Target: thiamine pyrophosphokinase from Sphingobacteriaceae, MSSHHIVREKQEPALLILNLDGFDAENLGQLLEWSPVIIVPLSLYEKLWSMGIKVDVILVPYGEAPIQLQEHATMFNAQTNVLDAAFAYLIKEAFPAVNVIAAEFNPISYRAIAKQLDLVVFAQGWKNFAVKSGFQKWKAAGERVRIHEPTKISNLKLSGLKALGADEFLTANDGFFSLSFDDDLVFISEEL

Starting binder: VRIDPARLRRIARRAAREEKGFRTSDFQFSVVRDLEDEDGRLRRVRIYIQRHNGNFDFDYQVLD

The predicted pose of the binder on its target:
Amino acid sequence: MSSHHIVREKQEPALLILNLDGFDAENLGQLLEWSPVIIVPLSLYEKLWSMGIKVDVILVPYGEAPIQLQEHATMFNAQTNVLDAAFAYLIKEAFPAVNVIAAEFNPISYRAIAKQLDLVVFAQGWKNFAVKSGFQKWKAAGERVRIHEPTKISNLKLSGLKALGADEFLTANDGFFSLSFDDDLVFISEEL
Amino acid sequence: VRIDPARLRRIARRAAREEKGFRTSDFQFSVVRDLEDEDGRLRRVRIYIQRHNGNFDFDYQVLD
């Protein structure tokens, strides 16, 4: 059985590319190896086309006209902004997960959608994602982890992390680190 | 000791499919494999394999 394309409809995360400036080519290659549905704003289409990356969905900003394309890509019109249009598309098409490449990570922009689908945002050398209480992950010692707004998290308890500052930590040992808390979801980051 | 990241990634993906099948849920586990490093020496490696929020990730530790 081919491992790339056959398992279940939409088993692989979509890849939403909002920015490629400064994004590491090896990390991009890793995301592309899963043959994801690729979603981009209209402004990035020509760049991806010039890189030989086939785009599946183009997000057309509010008030802009769609373009004529040589290849078969879906045009999806934004009713407000491009990011909300991307989320609307993902929900409409029942995607269980998305990997996002963005210029920055603002938790406010992602909090609502993170409750509806699995989300990872790559920005500025960090991998940002939502976790539920009881999250644990194995890491080598000395890896950098951020916890977003830790003072606003109800009953936050950490294991396997050493504080470096208000919201930044190091993994303490080769081993698991973990979080528990009362909030529904918490955002954390790992340095790439 | 350096092991080719592309080879590790292929091994990790194969192990994930064999161990977890076609699951969509998050998982983490480890496997031990004997792999050649970049100098051609056979190394025993524990590969930690995880999927979280649909994102596949791995890390490894040389055991020998």

The complexes described here, and every verdict on binding, come from structure prediction; nothing has been measured at the bench.

## Trial 1: Asp59 to Gly

Asp59 lies on the binder's third strand, where its side chain rests against the target's Trp138. The substitution to Gly removes that side chain altogether.

Asp59 to Gly is predicted to be neutral for binding, so the parent is unchanged. Gly59 makes only marginal contact with Trp138. Nearby, the binder's Gln50 shifts from Lys137 to Trp138, packing on it and hydrogen-bonding to its backbone, while Arg9 loses its salt bridge with the target's Glu33. The Gln50 contacts may make up for what is lost, which would fit a level result.

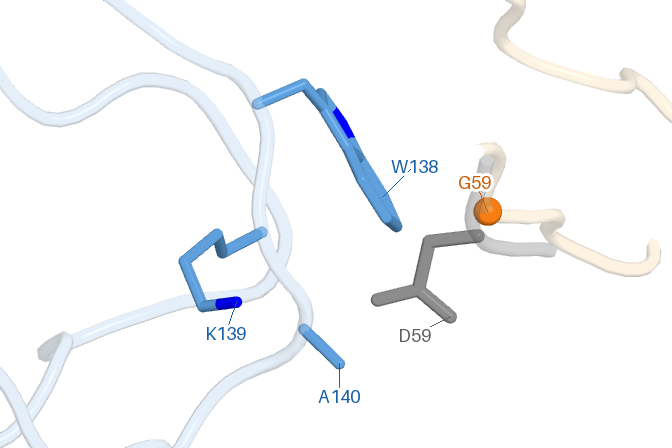
Asp59 to Gly in close-up, with the old side chain in gray, the new residue in orange and the target's Trp138, Lys139 and Ala140 in blue. Throughout, dashed lines are the polar contacts of just the one model drawn; a bond that most other predictions lack is treated as absent in the text.

## Trial 2: Tyr48 to His

Tyr48 sits on the second strand and packs its ring on the target's Trp138. The substitution to His keeps an aromatic ring but makes it smaller and more polar.

Predicted affinity after Tyr48 to His stands above that of the parent, and the mutant becomes the new parent. His48 still packs on Trp138 and now hydrogen-bonds to it as well. The likely benefit is this pairing of ring contact with a polar one. It comes despite losses elsewhere: Arg13 lets go of Glu33, and Thr24 of Gln11.

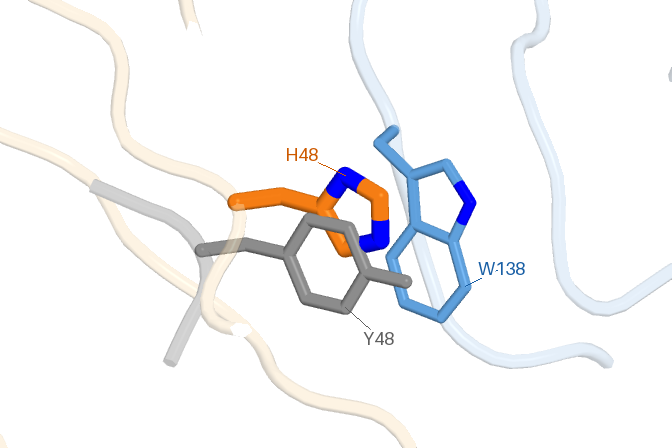
Tyr48 to His in close-up, beside the target's Trp138.

## Trial 3: Asp34 to Glu

Asp34 is on the first strand and has no steady contact with the target. The substitution to Glu keeps the negative charge and lengthens the side chain slightly.

Binding to the target under Asp34 to Glu is predicted to be impaired, and the parent stands. Glu34 touches nothing on the target either. Elsewhere the mutant even gains polar contacts, including a salt bridge from Arg13 to Glu33, so the contacts do not explain the result.

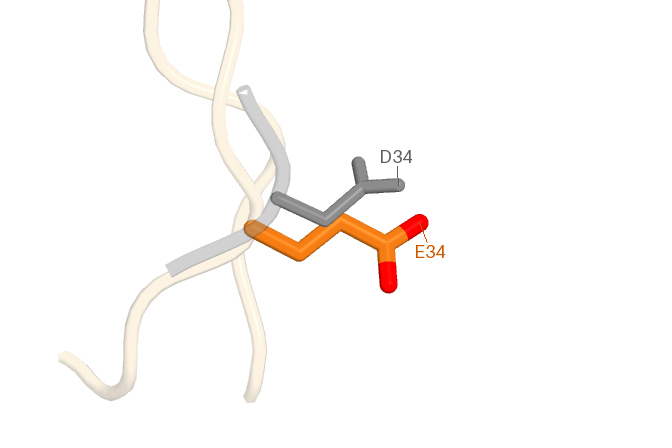
Asp34 to Glu in close-up; no target residue is close enough to be drawn.

## Trial 4: Asn55 to Leu

Asn55, on the third strand, hydrogen-bonds to the target's Asn99. The substitution to Leu gives a side chain of similar size that cannot form hydrogen bonds.

The modelled consequence for complex formation is a large loss, and the parent is kept. Leu55 packs on Gln30 and Phe122 instead, and the bond to Asn99 is gone. Arg9 also exchanges Glu33 for Glu26. The likely reason is that greasy contact does not repay the lost polar one.

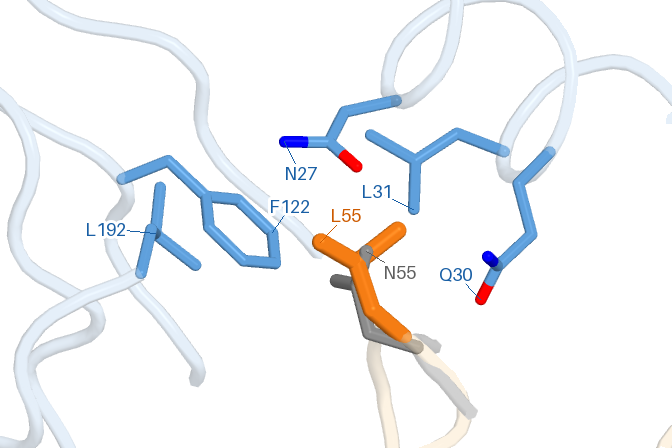
Asn55 to Leu in close-up, the old binder laid onto the new pose, with the target's Asn27, Gln30, Leu31, Phe122 and Leu192.

## Trial 5: Phe22 to Arg, His48 to Tyr, His52 to Gln

Three substitutions come together. Phe22, in a loop, packs on the target's Gln11. His48 packs on and hydrogen-bonds to Trp138, and this change restores the original Tyr. His52, on the second strand, packs among Phe129, Val131 and Phe135.

The combination is predicted to be unfavorable for binding, and the parent carries on. Arg22 has no steady contact, Tyr48 keeps both of its links to Trp138, and Gln52 loses Val131 while gaining a hydrogen bond to Lys137. Tyr48 was the weaker choice when compared alone, so it may contribute, but the three shares cannot be separated.

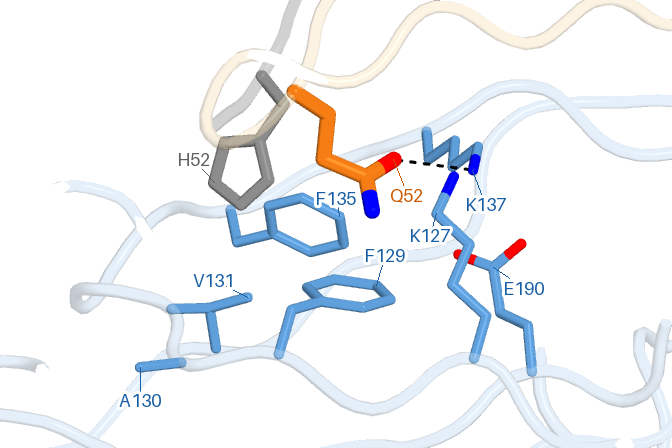
His52 to Gln in close-up, with the target's Lys127, Phe129, Ala130, Val131, Phe135, Lys137 and Glu190.

## Trial 6: His52 to Tyr, Gly54 to Val, Asp59 to Trp

His52 again starts among Phe129, Val131 and Phe135. Gly54, in the loop between strands, just grazes Pro13, Ala97 and Asp118. Asp59 packs on Trp138 and hydrogen-bonds to the backbone of Ala140. Each substitution brings in a bulkier side chain.

Predicted affinity after this triple substitution stands far below that of the parent, which is retained. The model finds no placement it can trust, so no new contacts can be read. Crowding is a plausible cause, though which residue is responsible stays open.

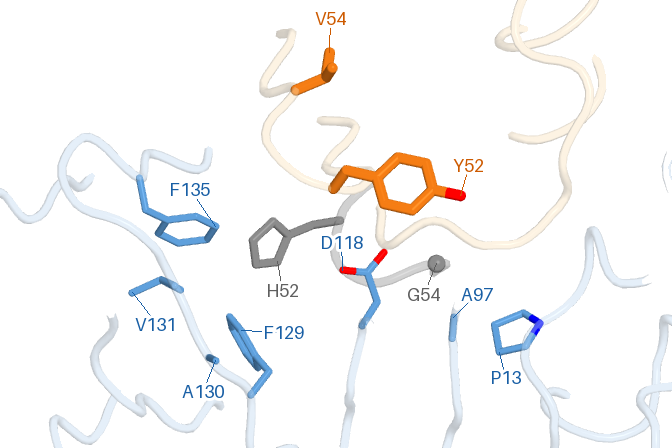
His52 to Tyr and Gly54 to Val in close-up, the mutant laid onto the parent's pose, with the target's Pro13, Ala97, Asp118, Phe129, Ala130, Val131 and Phe135.

## Trial 7: Phe22 to Glu

Phe22 packs on the target's Gln11 from its loop. The substitution to Glu trades an aromatic ring for a negative charge.

Binding to the target under Phe22 to Glu is predicted to be preserved, with no change of parent. Glu22 makes only slight contact with Gln11, and His52 no longer reaches Val131. The ring's contact with Gln11 probably contributes little.

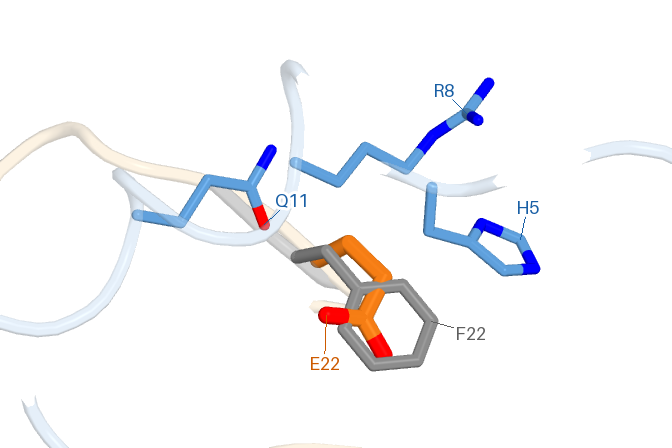
Phe22 to Glu in close-up, with the target's His5, Arg8 and Gln11.

## Trial 8: Asn53 to Tyr, Asn55 to Glu, Tyr60 to Trp

Asn53 packs on the target's Asp118, and its side chain hydrogen-bonds to the backbone of Ala130. Asn55 bonds to Asn99. Tyr60, on the third strand, only skims Trp138. All three are replaced at once.

The modelled consequence for complex formation is a large loss, and the parent remains. No reliable pose emerges. All three new side chains are larger, and two of them displace hydrogen-bonding Asn residues, which may be why the interface fails; the trial cannot say which matters most.

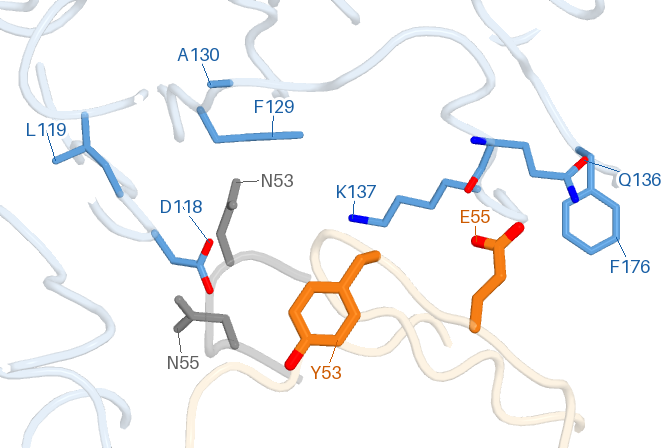
Asn53 to Tyr and Asn55 to Glu in close-up, the mutant laid onto the parent's pose, with the target's Asp118, Leu119, Phe129, Ala130, Gln136, Lys137 and Phe176.

## Trial 9: Arg13 to Phe

Arg13, on the first helix, forms a salt bridge with the target's Glu12 and packs on Trp34. The substitution to Phe keeps bulk but removes the positive charge.

Arg13 to Phe is predicted to be strongly unfavorable for binding, so the parent holds. The complex has no dependable pose. Phe could in principle stack on Trp34, but it cannot answer the acidic residues here, and that is the likely problem.

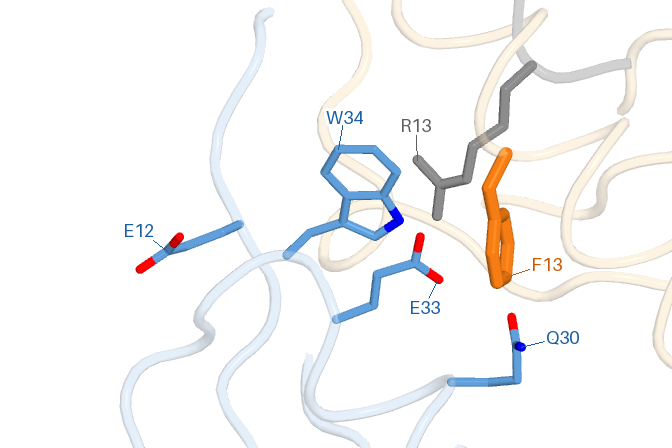
Arg13 to Phe in close-up, with the target's Glu12, Gln30, Glu33 and Trp34.

## Trial 10: Arg13 to Glu

The same Arg13, with its links to Glu12 and Trp34, is now replaced by a residue of opposite charge.

Predicted affinity after Arg13 to Glu stands far below that of the parent, which is kept. Glu13 still packs on Trp34 but sits close to Glu33, like charge facing like. New contacts appear elsewhere, among them a hydrogen bond from Asn55 to Lys127, without rescuing the mutant. Charge repulsion is the likely reason.

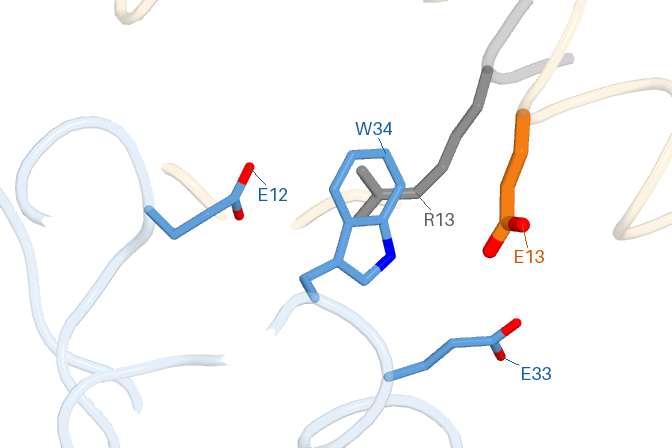
Arg13 to Glu in close-up, with the target's Glu12, Glu33 and Trp34.

## Trial 11: Phe22 to Gly, Gln28 to Glu, Asn55 to Gln

Phe22 packs on Gln11. Gln28, on the first strand, uses its side chain to hydrogen-bond to the backbone of the target's Gln136. Asn55 bonds to Asn99. The three substitutions remove a ring, add a negative charge and lengthen an amide.

Binding to the target under this combination is predicted to be severely impaired, and the parent stays. No credible pose results. Asn55 also fares badly as Leu, which makes Gln55 a suspect, but Glu28 could equally be at fault.

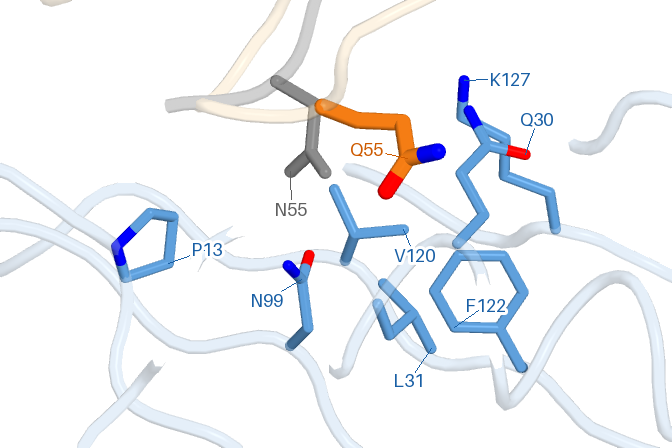
Asn55 to Gln in close-up, with the target's Pro13, Gln30, Leu31, Asn99, Val120, Phe122 and Lys127.

## Trial 12: Asp4 to Arg, Arg13 to Lys, Asp59 to Asn

Asp4, in a loop, has no steady target contact. Arg13 bridges to Glu12 and packs on Trp34. Asp59 packs on Trp138 and bonds to the backbone of Ala140. The substitutions reverse one charge, preserve another and neutralize the third.

The modelled consequence for complex formation is a gain, and all three substitutions pass into the new parent. Lys13 pairs with Glu33 and keeps Trp34; Asn59 stays on Trp138 and hydrogen-bonds to its backbone; Arg4 still touches nothing. Keeping a positive charge at 13 probably helps, but the gain belongs to the set.

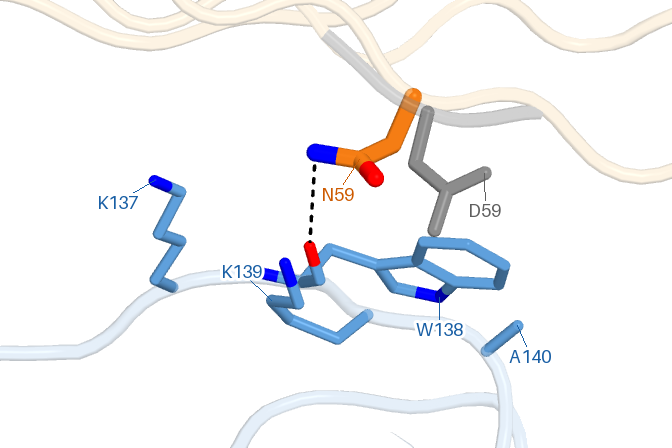
Asp59 to Asn in close-up, with the target's Lys137, Trp138, Lys139 and Ala140.

## Trial 13: Phe22 to His, Ser25 to Gly, Glu36 to Pro

Phe22 packs on Gln11. Ser25, in the same loop, and Glu36, on the first strand, have no steady contact with the target.

The combination is predicted to be favorable for binding, and the mutant becomes the parent. His22 barely meets Gln11, and residues 25 and 36 remain out of contact. Asn53 gains a hydrogen bond to the backbone of Leu119, while Thr24 and Arg51 lose Gln11. These mixed changes do not clearly account for the gain.

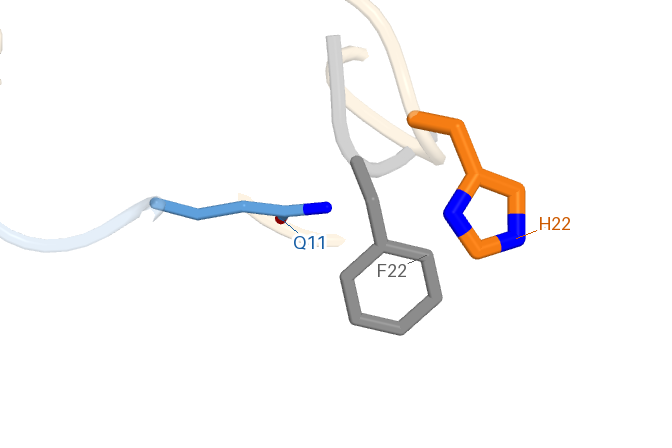
Phe22 to His in close-up, beside the target's Gln11.

## Trial 14: Arg9 to Ser

Arg9, on the first helix, packs on the target's Gln30 and forms a salt bridge with Glu33. The substitution to Ser leaves a short, uncharged side chain.

Predicted affinity after Arg9 to Ser stands far below that of the parent, which is unchanged. Ser9 has only a faint contact with Glu33. Losing both charge and reach is the likely cause.

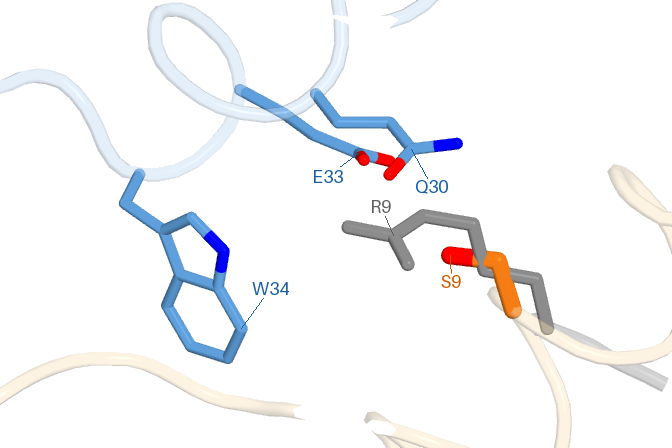
Arg9 to Ser in close-up, with the target's Gln30, Glu33 and Trp34.

## Trial 15: Arg17 to Asn, Lys20 to His, Gly54 to Tyr

Arg17 packs on the target's Trp34 and Lys20 hydrogen-bonds to Gln11, both from the first helix. Gly54 lies lightly against Pro13, Ala97 and Asp118.

Binding to the target under these three substitutions is predicted to be severely impaired, and the parent persists. The pose cannot be trusted. Shorter helix side chains and a bulky Tyr in the loop are both plausible causes, and the trial does not separate them.

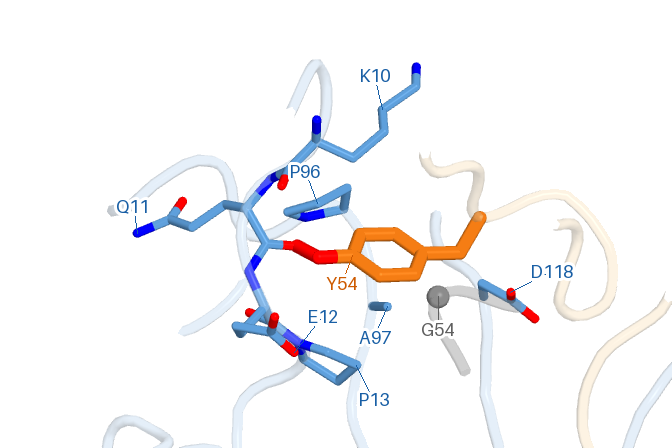
Gly54 to Tyr in close-up, with the target's Lys10, Gln11, Glu12, Pro13, Pro96, Ala97 and Asp118.

## Trial 16: Gln61 to Pro

Gln61, near the end of the third strand, packs on the target's Trp138 and hydrogen-bonds to it. The substitution to Pro removes the amide side chain and stiffens the backbone.

The modelled consequence for complex formation is a large loss, and the parent is retained. No convincing pose is found. Pro cannot replace the side-chain hydrogen bond and generally suits a strand poorly, so either effect may contribute.

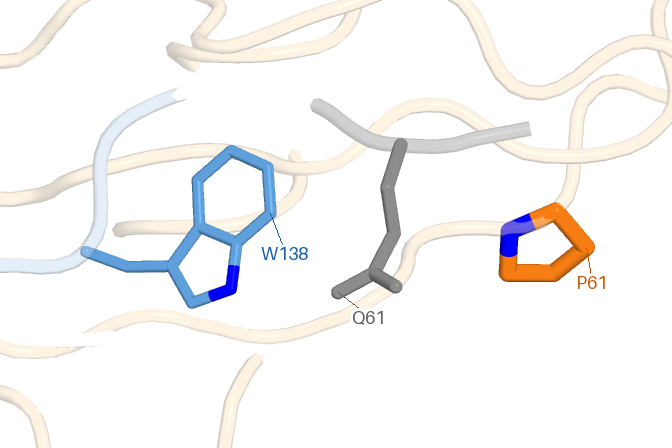
Gln61 to Pro in close-up, the mutant laid onto the parent's pose, beside the target's Trp138.

## The overall best

The best design is the mutant from Trial 13. It carries Asp4 to Arg, Arg13 to Lys, Phe22 to His, Ser25 to Gly, Glu36 to Pro, Tyr48 to His and Asp59 to Asn, and is predicted to bind far better than the starting design.

Final binder: VRIRPARLRRIAKRAAREEKGHRTGDFQFSVVRDLPDEDGRLRRVRIHIQRHNGNFDFNYQVLD

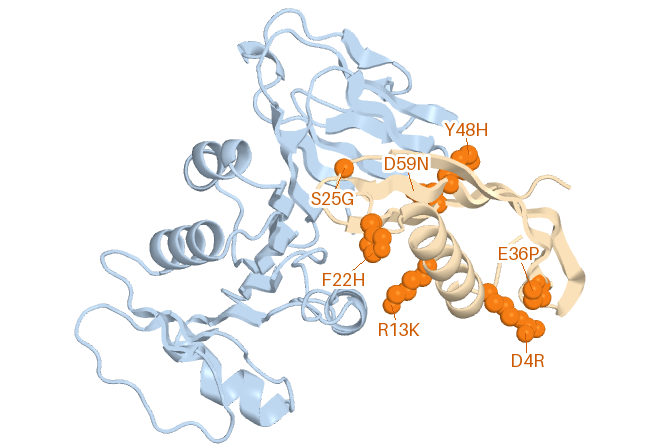
The whole final complex, target in pale blue and binder in pale orange, with the side chains that differ from the start as orange spheres.

## What this target wants from a binder

The predictions favor a positively charged helix against the target's Glu33 and Trp34. Arg9 is needed there, at least over Ser. Position 13 wants Arg or Lys; Phe and Glu both fail. Arg17 and Lys20 also make contacts, but were tested only together.

Trp138 favors polar side chains that can also pack on it: His48, which beats Tyr, and Gln61, which should not become Pro. Asn59 suits the same surface, although Gly is tolerated there in the original background.

Asn55 should stay: Leu alone is costly, and Glu and Gln appear only in failed combinations. The evidence for keeping Asn53, His52 and a small Gly54 is weaker, since their replacements were always tested in groups. Asp57, which pairs with Lys137, was never varied.

Position 22 is more forgiving: Glu is neutral, and His belongs to a favorable set. What to avoid is negative charge facing Glu33 and, more tentatively, added bulk around positions 52 to 55. Distance from the target is no guarantee of safety either, as Asp34 to Glu shows.